A tyrosine on a helix of dTDP-fucosamine acetyltransferase, from Gammaproteobacteria, marks the site where an 82-residue minibinder is modelled to sit. All structures and binding outcomes described here are computed, not measured.

Target sequence: MNNYFSQREWDSQFFERKIFALELLTPEIKSNDWPINSLITTKASSTDYLSLNIINEHCFSFVEGELVFKKNIKETSIAFTSFEAHIANHDSIEELNCIVRNLYINSRFREPWFSAQERDSFYQKWVENAVLSKFDDCCLVIKNDDDISGFVTVRIQEEEATIGLIGVALPYQGQGLGKKLLALVESYCIAKKANVIKVATQTSNISAANLYSKNGFAIADISYWFYKQV

Starting binder: SSDDEEFRDMVVNAKPSKFAGLSIEELIERAVELAYKYIREGRYKDAEDLLVRFIVRYRSRMNRSHFLYVLSVLRQVQKKMQ

Predicted complex (target, then binder):
């Protein structure tokens, strides 16, 4: 009953530090209840004013906002694609790791709590796991000649698809590849009988938010991340 | 057959192939024929994987009729898997 916190085991192991989630949001948490030498994390919906007030009372720092976008898809949808595409295999991991480096600068894995190296390693692990189907089902790629110009990871559960990561390699940015990646995901989702696509981005990532808004996605949820270093 | 294996390798693994020069209509016909062969052999997962990967790779060359046709075959496979 006195367990306000739960350790995030995977995160703690990956970042080699103690990371906890604040599970029970109450003003009654006393100063000696907090795990020492630990990063405490919590996320709350933008409309959950009670939780937001309690988080403020415990002097958490705001870290980032999260937007969740949704798009309903139909089998009769037509997505125009004019590019070479593949489902990535393990041969692509090294190239994808290079693409991911310094790609996700708008992230809750940011200074002062996480280094840029820790941030990049986290997203590189994510894309590697997607290629190997260890969490996301696959990583779809668009090629320009022999280069991967863009990628998107996708997971489908019970007819609901979730985009994990979406990215355009730096030399190819600003050329409409984001829209092409969304069209590729839609074709894949139709083939796999998914009827909705979800994706989350940081509220600070205006470019990604605009991409989704202009391509038939609507905001479904807004939430806020908070950290407290103890 | 060895032709079936070469075609699948081209679709799935992007391997060079004598089939690379085919029209989209010829590619679709070959993919559907191979999918039906897998169905007759009870290899429904192989048929689904082939057609999903075919769509991913060749969607850009398909018009609406092409896509809906390939999709209709894929739906037959998926119904058998239920």
């Amino acid at each position: 009953m006195n367990n306000y916190f739960s350790q995030r085991e995977w995160d703690s192991q990956f970042f080699e530090r103690k990371i906890f989630a604040l599970e029970l949001l109450t003003p009654e948490i006393k100063s000696n209840d907090w795990p020492i030498n630990s990063l405490i994390t919590t996320k709350a919906s933008s409309t959950d004013y009670l939780s937001l007030n309690i988080i403020n009372e415990h002097c958490f720092s705001f870290v980032e906002g999260e937007l969740v976008f949704k798009k309903n898809i139909k089998e009769t949808s037509i997505a125009f694609t004019s590019f070479e595409a593949h489902i990535a295999n393990h041969d692509s991991i090294e190239e994808l790791n290079c693409i991911v480096r310094n790609l996700y600068i708008n992230s809750r894995f940011r200074e002062p709590w996480f280094s840029a190296q820790e941030r990049d390693s986290f997203y590189q692990k994510w894309v590697e796991n997607a290629v190997l189907s260890k969490f996301d089902d696959c990583c779809l790629v668009i090629k320009n000649d022999d280069d991967i110009s863009g990628f998107v990871t996708v997971r489908i559960q019970e007819e609901e698809a979730t985009i994990g990561l979406i990215g355009v390699a730096l030399p190819y940015q600003g050329q409409g590849l984001g829209k092409k990646l969304l069209a590729l995901v839609e074709s894949y989702c139709i083939a796999k009988k998914a009827n909705v696509i979800k994706v989350a981005t940081q509220t600070s990532n205006i470019s990604a938010a605009n991409l989704y808004s202009k391509n038939g996605f609507a905001i479904a949820d807004i939430s806020y991340w908070f950290y407290k270093q103890v | 057959s060895s032709d079936d294996e070469e075609f699948r390798d081209m679709v799935v693994n992007a391997k060079p192939s004598k089939f690379a020069g085919l029209s989209i209509e010829e590619l679709i016909e070959r993919a559907v024929e191979l999918a039906y062969k897998y169905i007759r052999e009870g290899r429904y997962k192989d048929a689904e994987d082939l057609l999903v990967r075919f769509i991913v790779r060749y969607r850009s060359r398909m018009n609406r009729s092409h896509f809906l046709y390939v999709l209709s075959v894929l739906r037959q496979v998926q119904k058998k898997m239920q």

That tyrosine, Tyr188, meets Val52 and Val56 of the binder's third helix, which also lies along the target strand from Ala85 to Ile87. A short binder loop leads into the fourth helix, which covers target Ile78, Ile190 and Ala191. Each mutant is made from, and compared with, the working design, meaning the best so far. Mutated residues always belong to the binder.

## Mutant 1

Arg59→Asp/Phe67→Val replaces a loop arginine hydrogen-bonded to the backbone of target Ala79 and a fourth-helix ring resting on target Ile190. By the model, this mutant is far less likely to bind. No reliable pose emerges, so lost hydrophobic bulk and reversed charge are only possible causes.

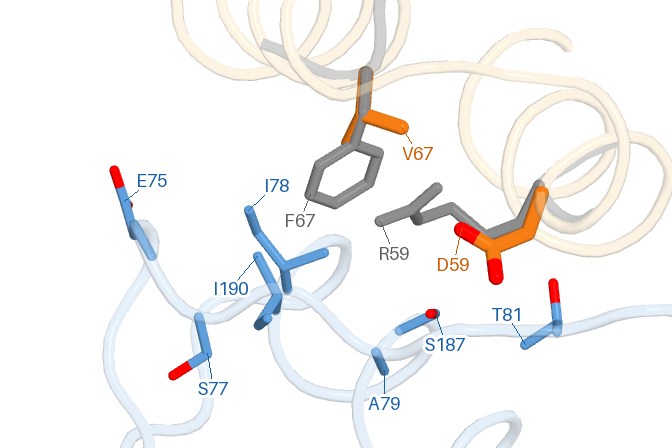
Arg59→Asp/Phe67→Val is overlaid on the earlier pose near target Ile78, Ala79 and Ile190, with old side chains gray, new ones orange and target residues blue. In every panel, a dashed line is a polar contact in that particular model; the description keeps to bonds found in a majority of the models.

## Mutant 2

Ala14→Gly/Arg57→Tyr alters two neighbours of target His86: Ala14 grazes it from a loop, and Arg57 hydrogen-bonds to it from the third helix. Binding is predicted to be less likely. Tyr57 leans on the histidine and Gly14 loses touch, so the missing hydrogen bond or a looser loop may be responsible.

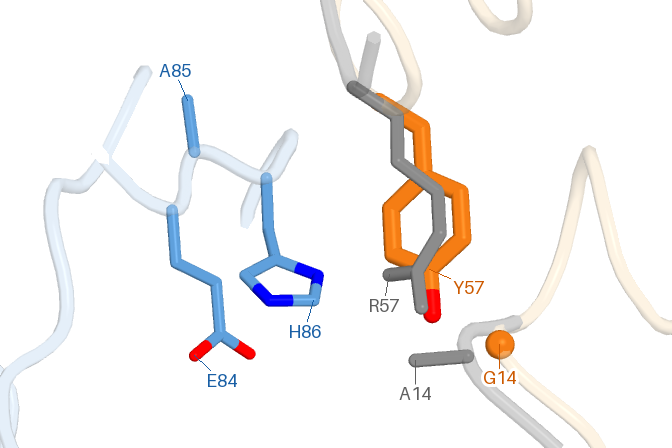
Ala14→Gly/Arg57→Tyr appears beside target Glu84, Ala85 and His86.

## Mutant 3

Arg59→Asn/Arg64→Trp exchanges the arginines that contact target Ala79 and Ile78, respectively. The model finds binding much less likely and cannot place the binder with confidence. Asparagine may be too short, or tryptophan too bulky for the start of the fourth helix.

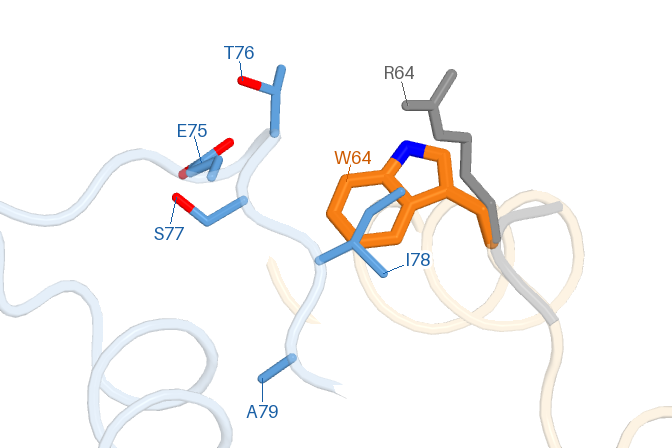
Arg64→Trp is superposed on the earlier pose beside target Glu75 through Ala79.

## Mutant 4

Leu71→Trp/Leu74→Phe enlarges two fourth-helix side chains that lie against target Ile190 and Ala191. The predicted likelihood of binding falls steeply. The pose is uncertain, but closely packed helices plausibly lack room for both rings.

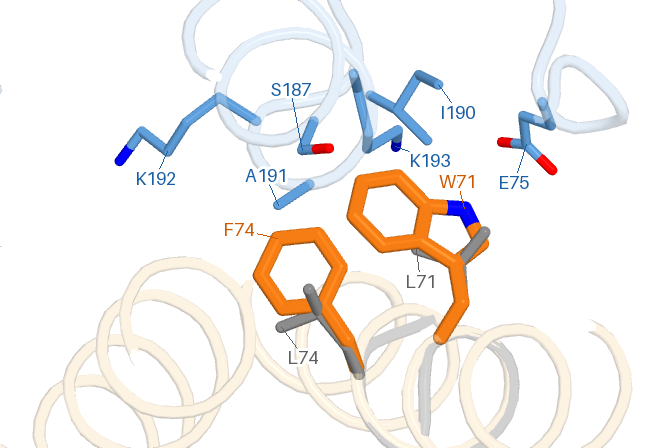
Leu71→Trp/Leu74→Phe is overlaid on the earlier pose near target Ile190 and Ala191.

## Mutant 5

Arg59→His/Leu71→Gln changes the residues that reach target Ala79 and Ile190. This mutant is computed to be far less likely to bind. His59 settles on target Phe83, but Gln71 only brushes Glu75 and Ile190, and binder Phe67 leaves Ile190. A polar amide may disrupt this hydrophobic cluster.

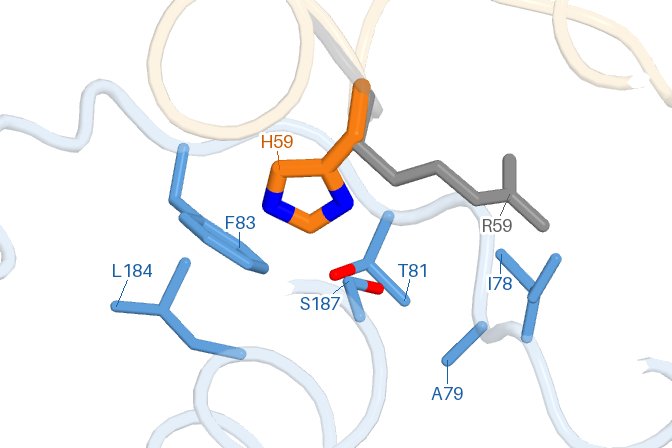
Arg59→His is shown with target Ala79, Phe83 and Ser187.

## Mutant 6

Glu48→Trp/Arg57→Phe puts aromatic rings on the third helix, where Glu48 skims target Lys192 and Arg57 bonds to target His86. Binding becomes much less likely in the model, with no dependable pose. Both positions may prefer polar side chains, though their effects cannot be separated.

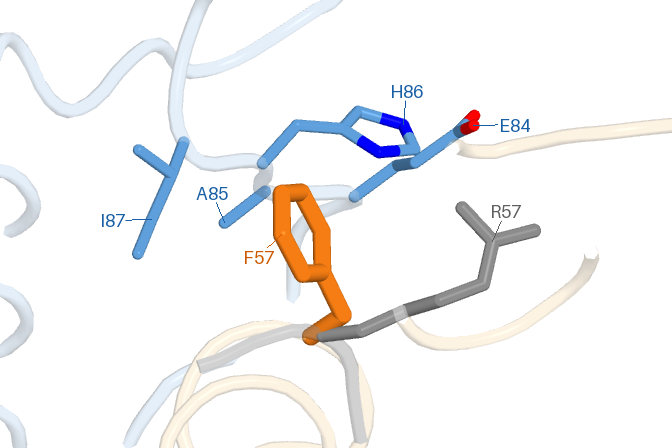
Arg57→Phe is superposed on the earlier pose beside target Glu84 through Ile87.

## Mutant 7

Asn13→Thr/Ile55→Leu varies two light contacts, from the first helix to target Asn89 and from the third to Ser187 and Ala191. The model rates binding about equally likely, and the starting binder remains the working design. Thr13 still grazes Asn89 and Leu55 grazes Ala191, suggesting that these conservative swaps disturb little.

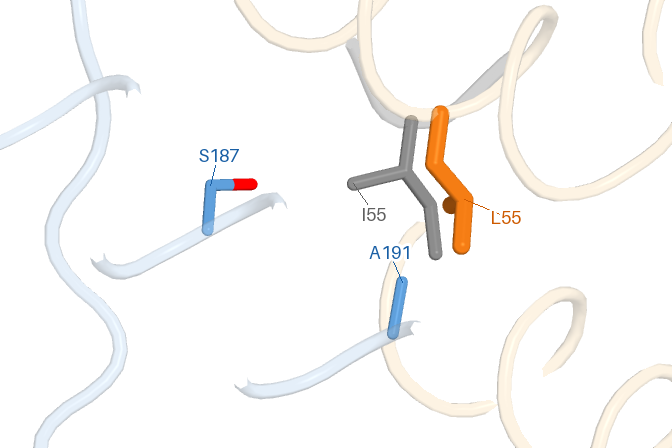
Ile55→Leu appears with target Ser187 and Ala191.

## Mutant 8

Leu68→Arg replaces a fourth-helix leucine that just reaches target Glu75. By the model, this mutant is more likely to bind, and it becomes the working design. Arg68 holds no lasting contact, while binder Asn13 gains a hydrogen bond to target Asn89. Attraction to the acidic Glu75 is a reasonable guess, but these contacts do not establish it.

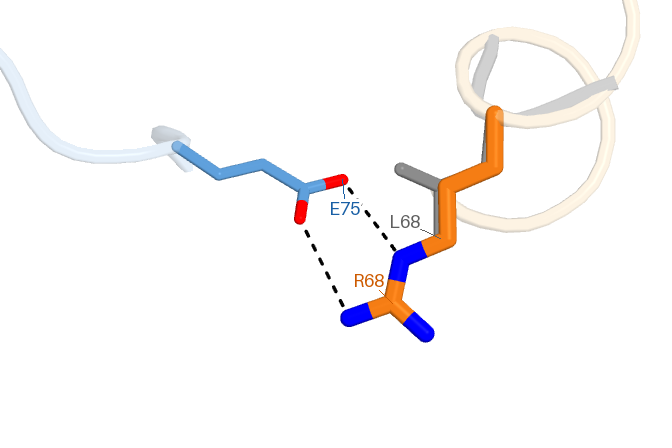
Leu68→Arg is shown near target Glu75.

## Mutant 9

Arg53→Ile/Arg68→Tyr replaces a third-helix arginine lying on target Ile87 and the new arginine, which lacks a steady partner. The model judges binding less likely. Ile53 keeps the Ile87 contact and Tyr68 bonds to the backbone of target Thr76, but binder Ile55 and Val56 lose their packing against Ser187 and Ile87. Looser packing or reduced positive charge may outweigh the new bond.

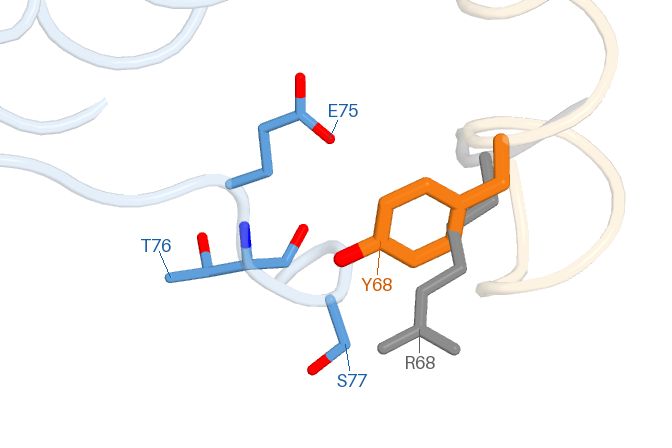
Arg68→Tyr appears beside target Glu75, Thr76 and Ser77.

## Mutant 10

Arg68→Met/Leu74→Ile removes the same unpartnered charge and reshapes the leucine covering target Ala191. Predicted binding becomes less likely. Met68 only skims target Glu75, and Ile74 scarcely reaches Ala191. The missing charge or a poorer fit of the β-branched isoleucine could account for this.

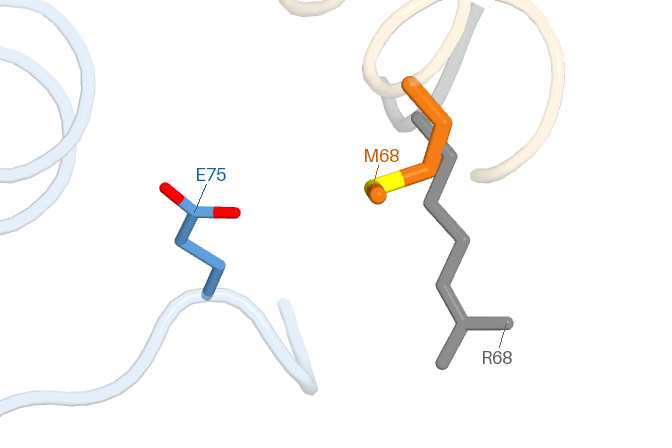
Arg68→Met is shown near target Glu75.

## Mutant 11

Ile55→Ser/Arg57→Lys alters an isoleucine that now rests on target Ser187 and an arginine that now forms a salt bridge with target Glu84. The mutant is far less likely to bind, by the model, and has no trustworthy pose. Serine may offer too little nonpolar surface, while lysine keeps the charge but has fewer ways to hydrogen-bond.

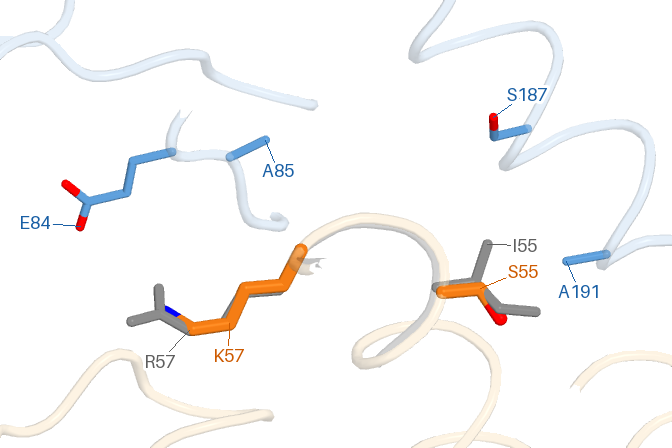
Ile55→Ser/Arg57→Lys is overlaid on the earlier pose near target Glu84 and Ser187.

## Mutant 12

In Val56→Phe/Arg59→Lys, the outgoing valine nestles among target Ala85, His86, Ile87, Leu140, Leu184 and Tyr188, and the arginine now lies against Ile78 and Ser187. The computed chance of binding drops sharply. The binder cannot be placed reliably, but phenylalanine probably overfills the valine's pocket.

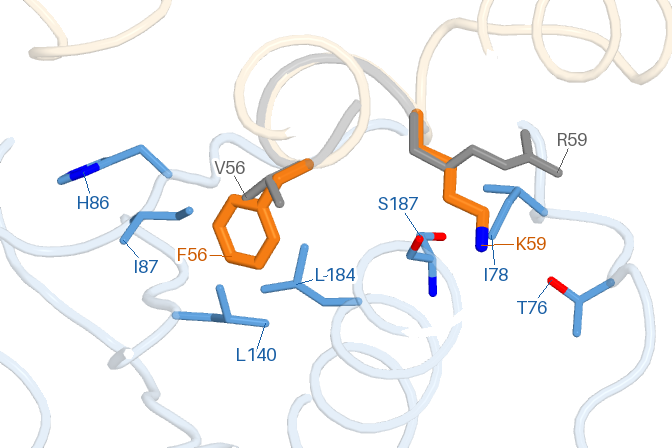
Val56→Phe/Arg59→Lys is superposed on the earlier pose among target Ile78, Ile87, Leu140 and Leu184.

## Mutant 13

Arg59→Ile/Gln76→Glu changes the loop residue lying on target Ile78 and Ser187, plus a fourth-helix glutamine with no stable contact. The model finds binding more likely, and both mutations are carried forward. Ile59 packs against target Phe80 and Phe83, and binder Arg64 gains contacts with Phe80 and the Thr76 backbone, although the Glu84 salt bridge and some packing are lost. Since Glu76 stays free, hydrophobic burial at position 59 is the likelier cause, but it is not tested alone.

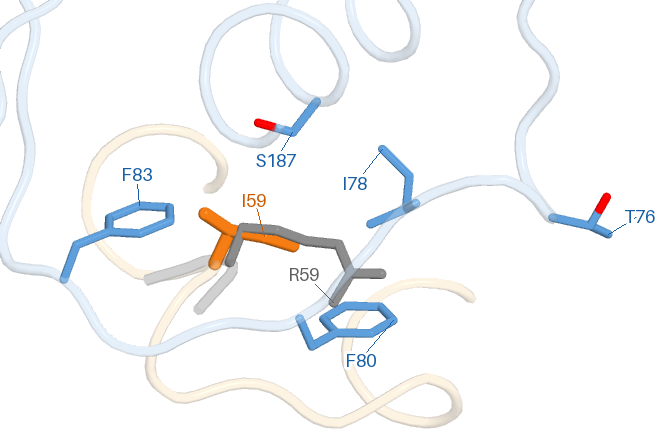
Arg59→Ile appears with target Ile78, Phe80, Phe83 and Ser187.

## Mutant 14

Arg53→Ala/Ser60→Gly trims the arginine on target Ile87 and a loop serine that touches target Ser82 and Phe83, bonding to the latter's backbone. This mutant is predicted to be more likely to bind and becomes the working design. Ala53 hardly meets Ile87, Gly60 makes a main-chain hydrogen bond with Phe83, and binder Arg57 bonds to the backbone of target Ala85. Smaller residues may let the two backbones settle together.

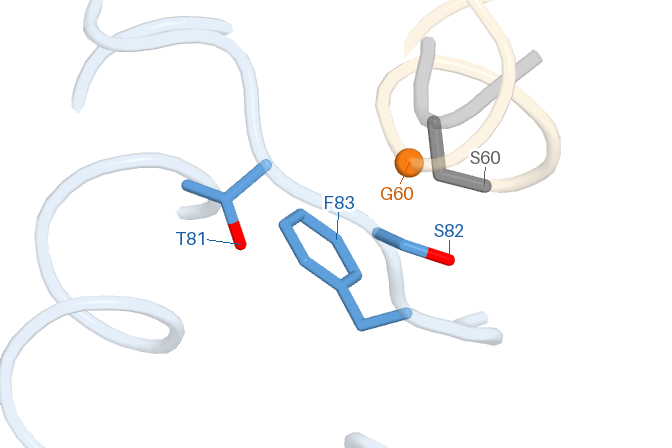
Ser60→Gly is shown beside target Thr81, Ser82 and Phe83.

## Mutant 15

Asn63→Ile makes a loop residue at the fringe of target Phe80 hydrophobic. The modelled likelihood of binding is essentially unchanged, and the mutation is not kept. Ile63 also only brushes the ring, apparently too distant to bury much surface.

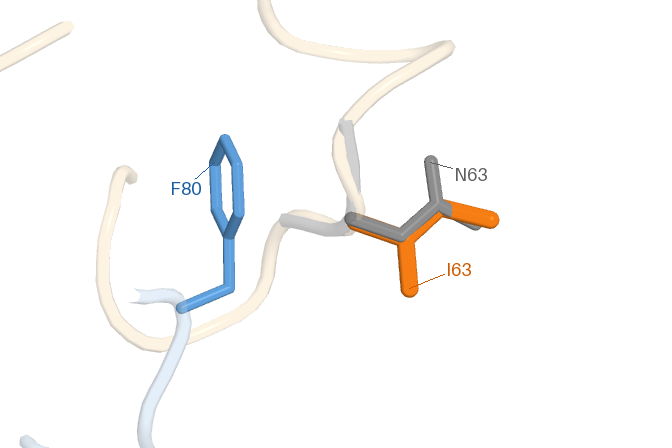
Asn63→Ile appears near target Phe80.

## Mutant 16

Gly60→Val adds a branched side chain where the binder's backbone bonds to target Phe83. By the model, binding is far less likely. Val60 contacts target Thr81, Ser82 and Phe83, but the backbone bond disappears, and binder Ile55, Arg57 and Ile59 each lose a contact. Valine seems to wedge the loop away from its close fit.

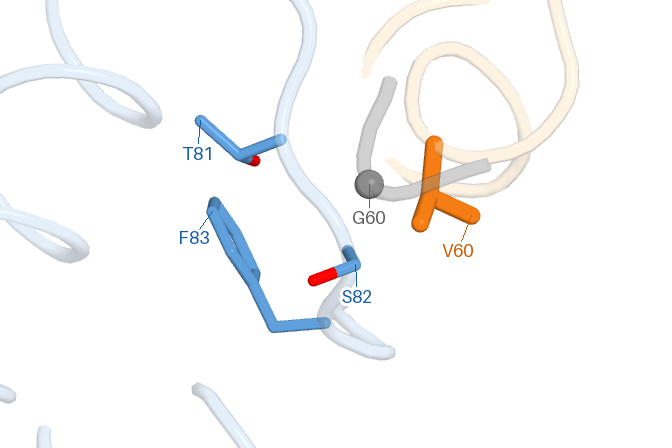
Gly60→Val is shown beside target Thr81, Ser82 and Phe83.

## The resulting design

The best design is mutant 14, which carries Arg53→Ala/Arg59→Ile/Ser60→Gly/Leu68→Arg/Gln76→Glu. The model places it confidently and finds it far more likely to bind than the starting binder.

Final sequence: SSDDEEFRDMVVNAKPSKFAGLSIEELIERAVELAYKYIREGRYKDAEDLLVAFIVRYIGRMNRSHFRYVLSVLREVQKKMQ

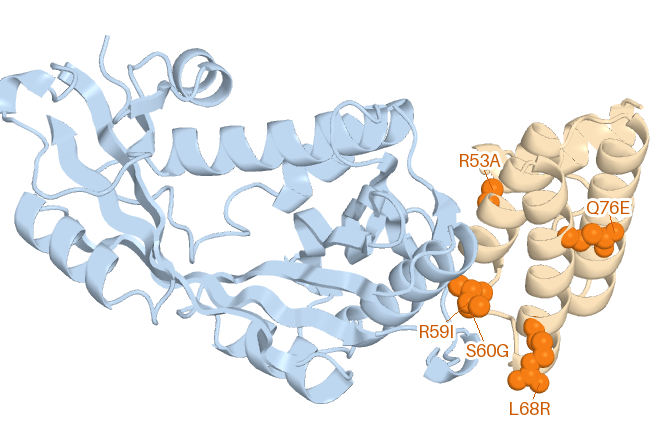
The whole final complex shows the target in pale blue and the binder in pale orange, with side chains that differ from the start as orange spheres.

On the binder's third helix, the predictions favor compact hydrophobic residues: Val52 and Val56 around target Tyr188, and Ile55 against Ser187. Beside them, Arg57 pairs with target Glu84 and bonds to the Ala85 backbone. In the loop, they favor an aliphatic Ile59 against target Phe80 and Phe83, followed by Gly60 for backbone pairing.

On the fourth helix, the favored design covers target Ile78, Phe80, Ile190 and Ala191 with nonpolar Phe67, Leu71 and Leu74. Binder Arg64, Arg75 and Gln78 hydrogen-bond to the target's backbone, and Arg68 forms a salt bridge with target Glu75 in the final model.

The clearest thing to avoid is a branched side chain at position 60. With less certainty, because the mutations come in pairs, the predictions also disfavor aromatic rings at 56, 57, 71 and 74, polar replacements at 55, 59 and 71, a small residue at 67, and loss of the positive charge at 68.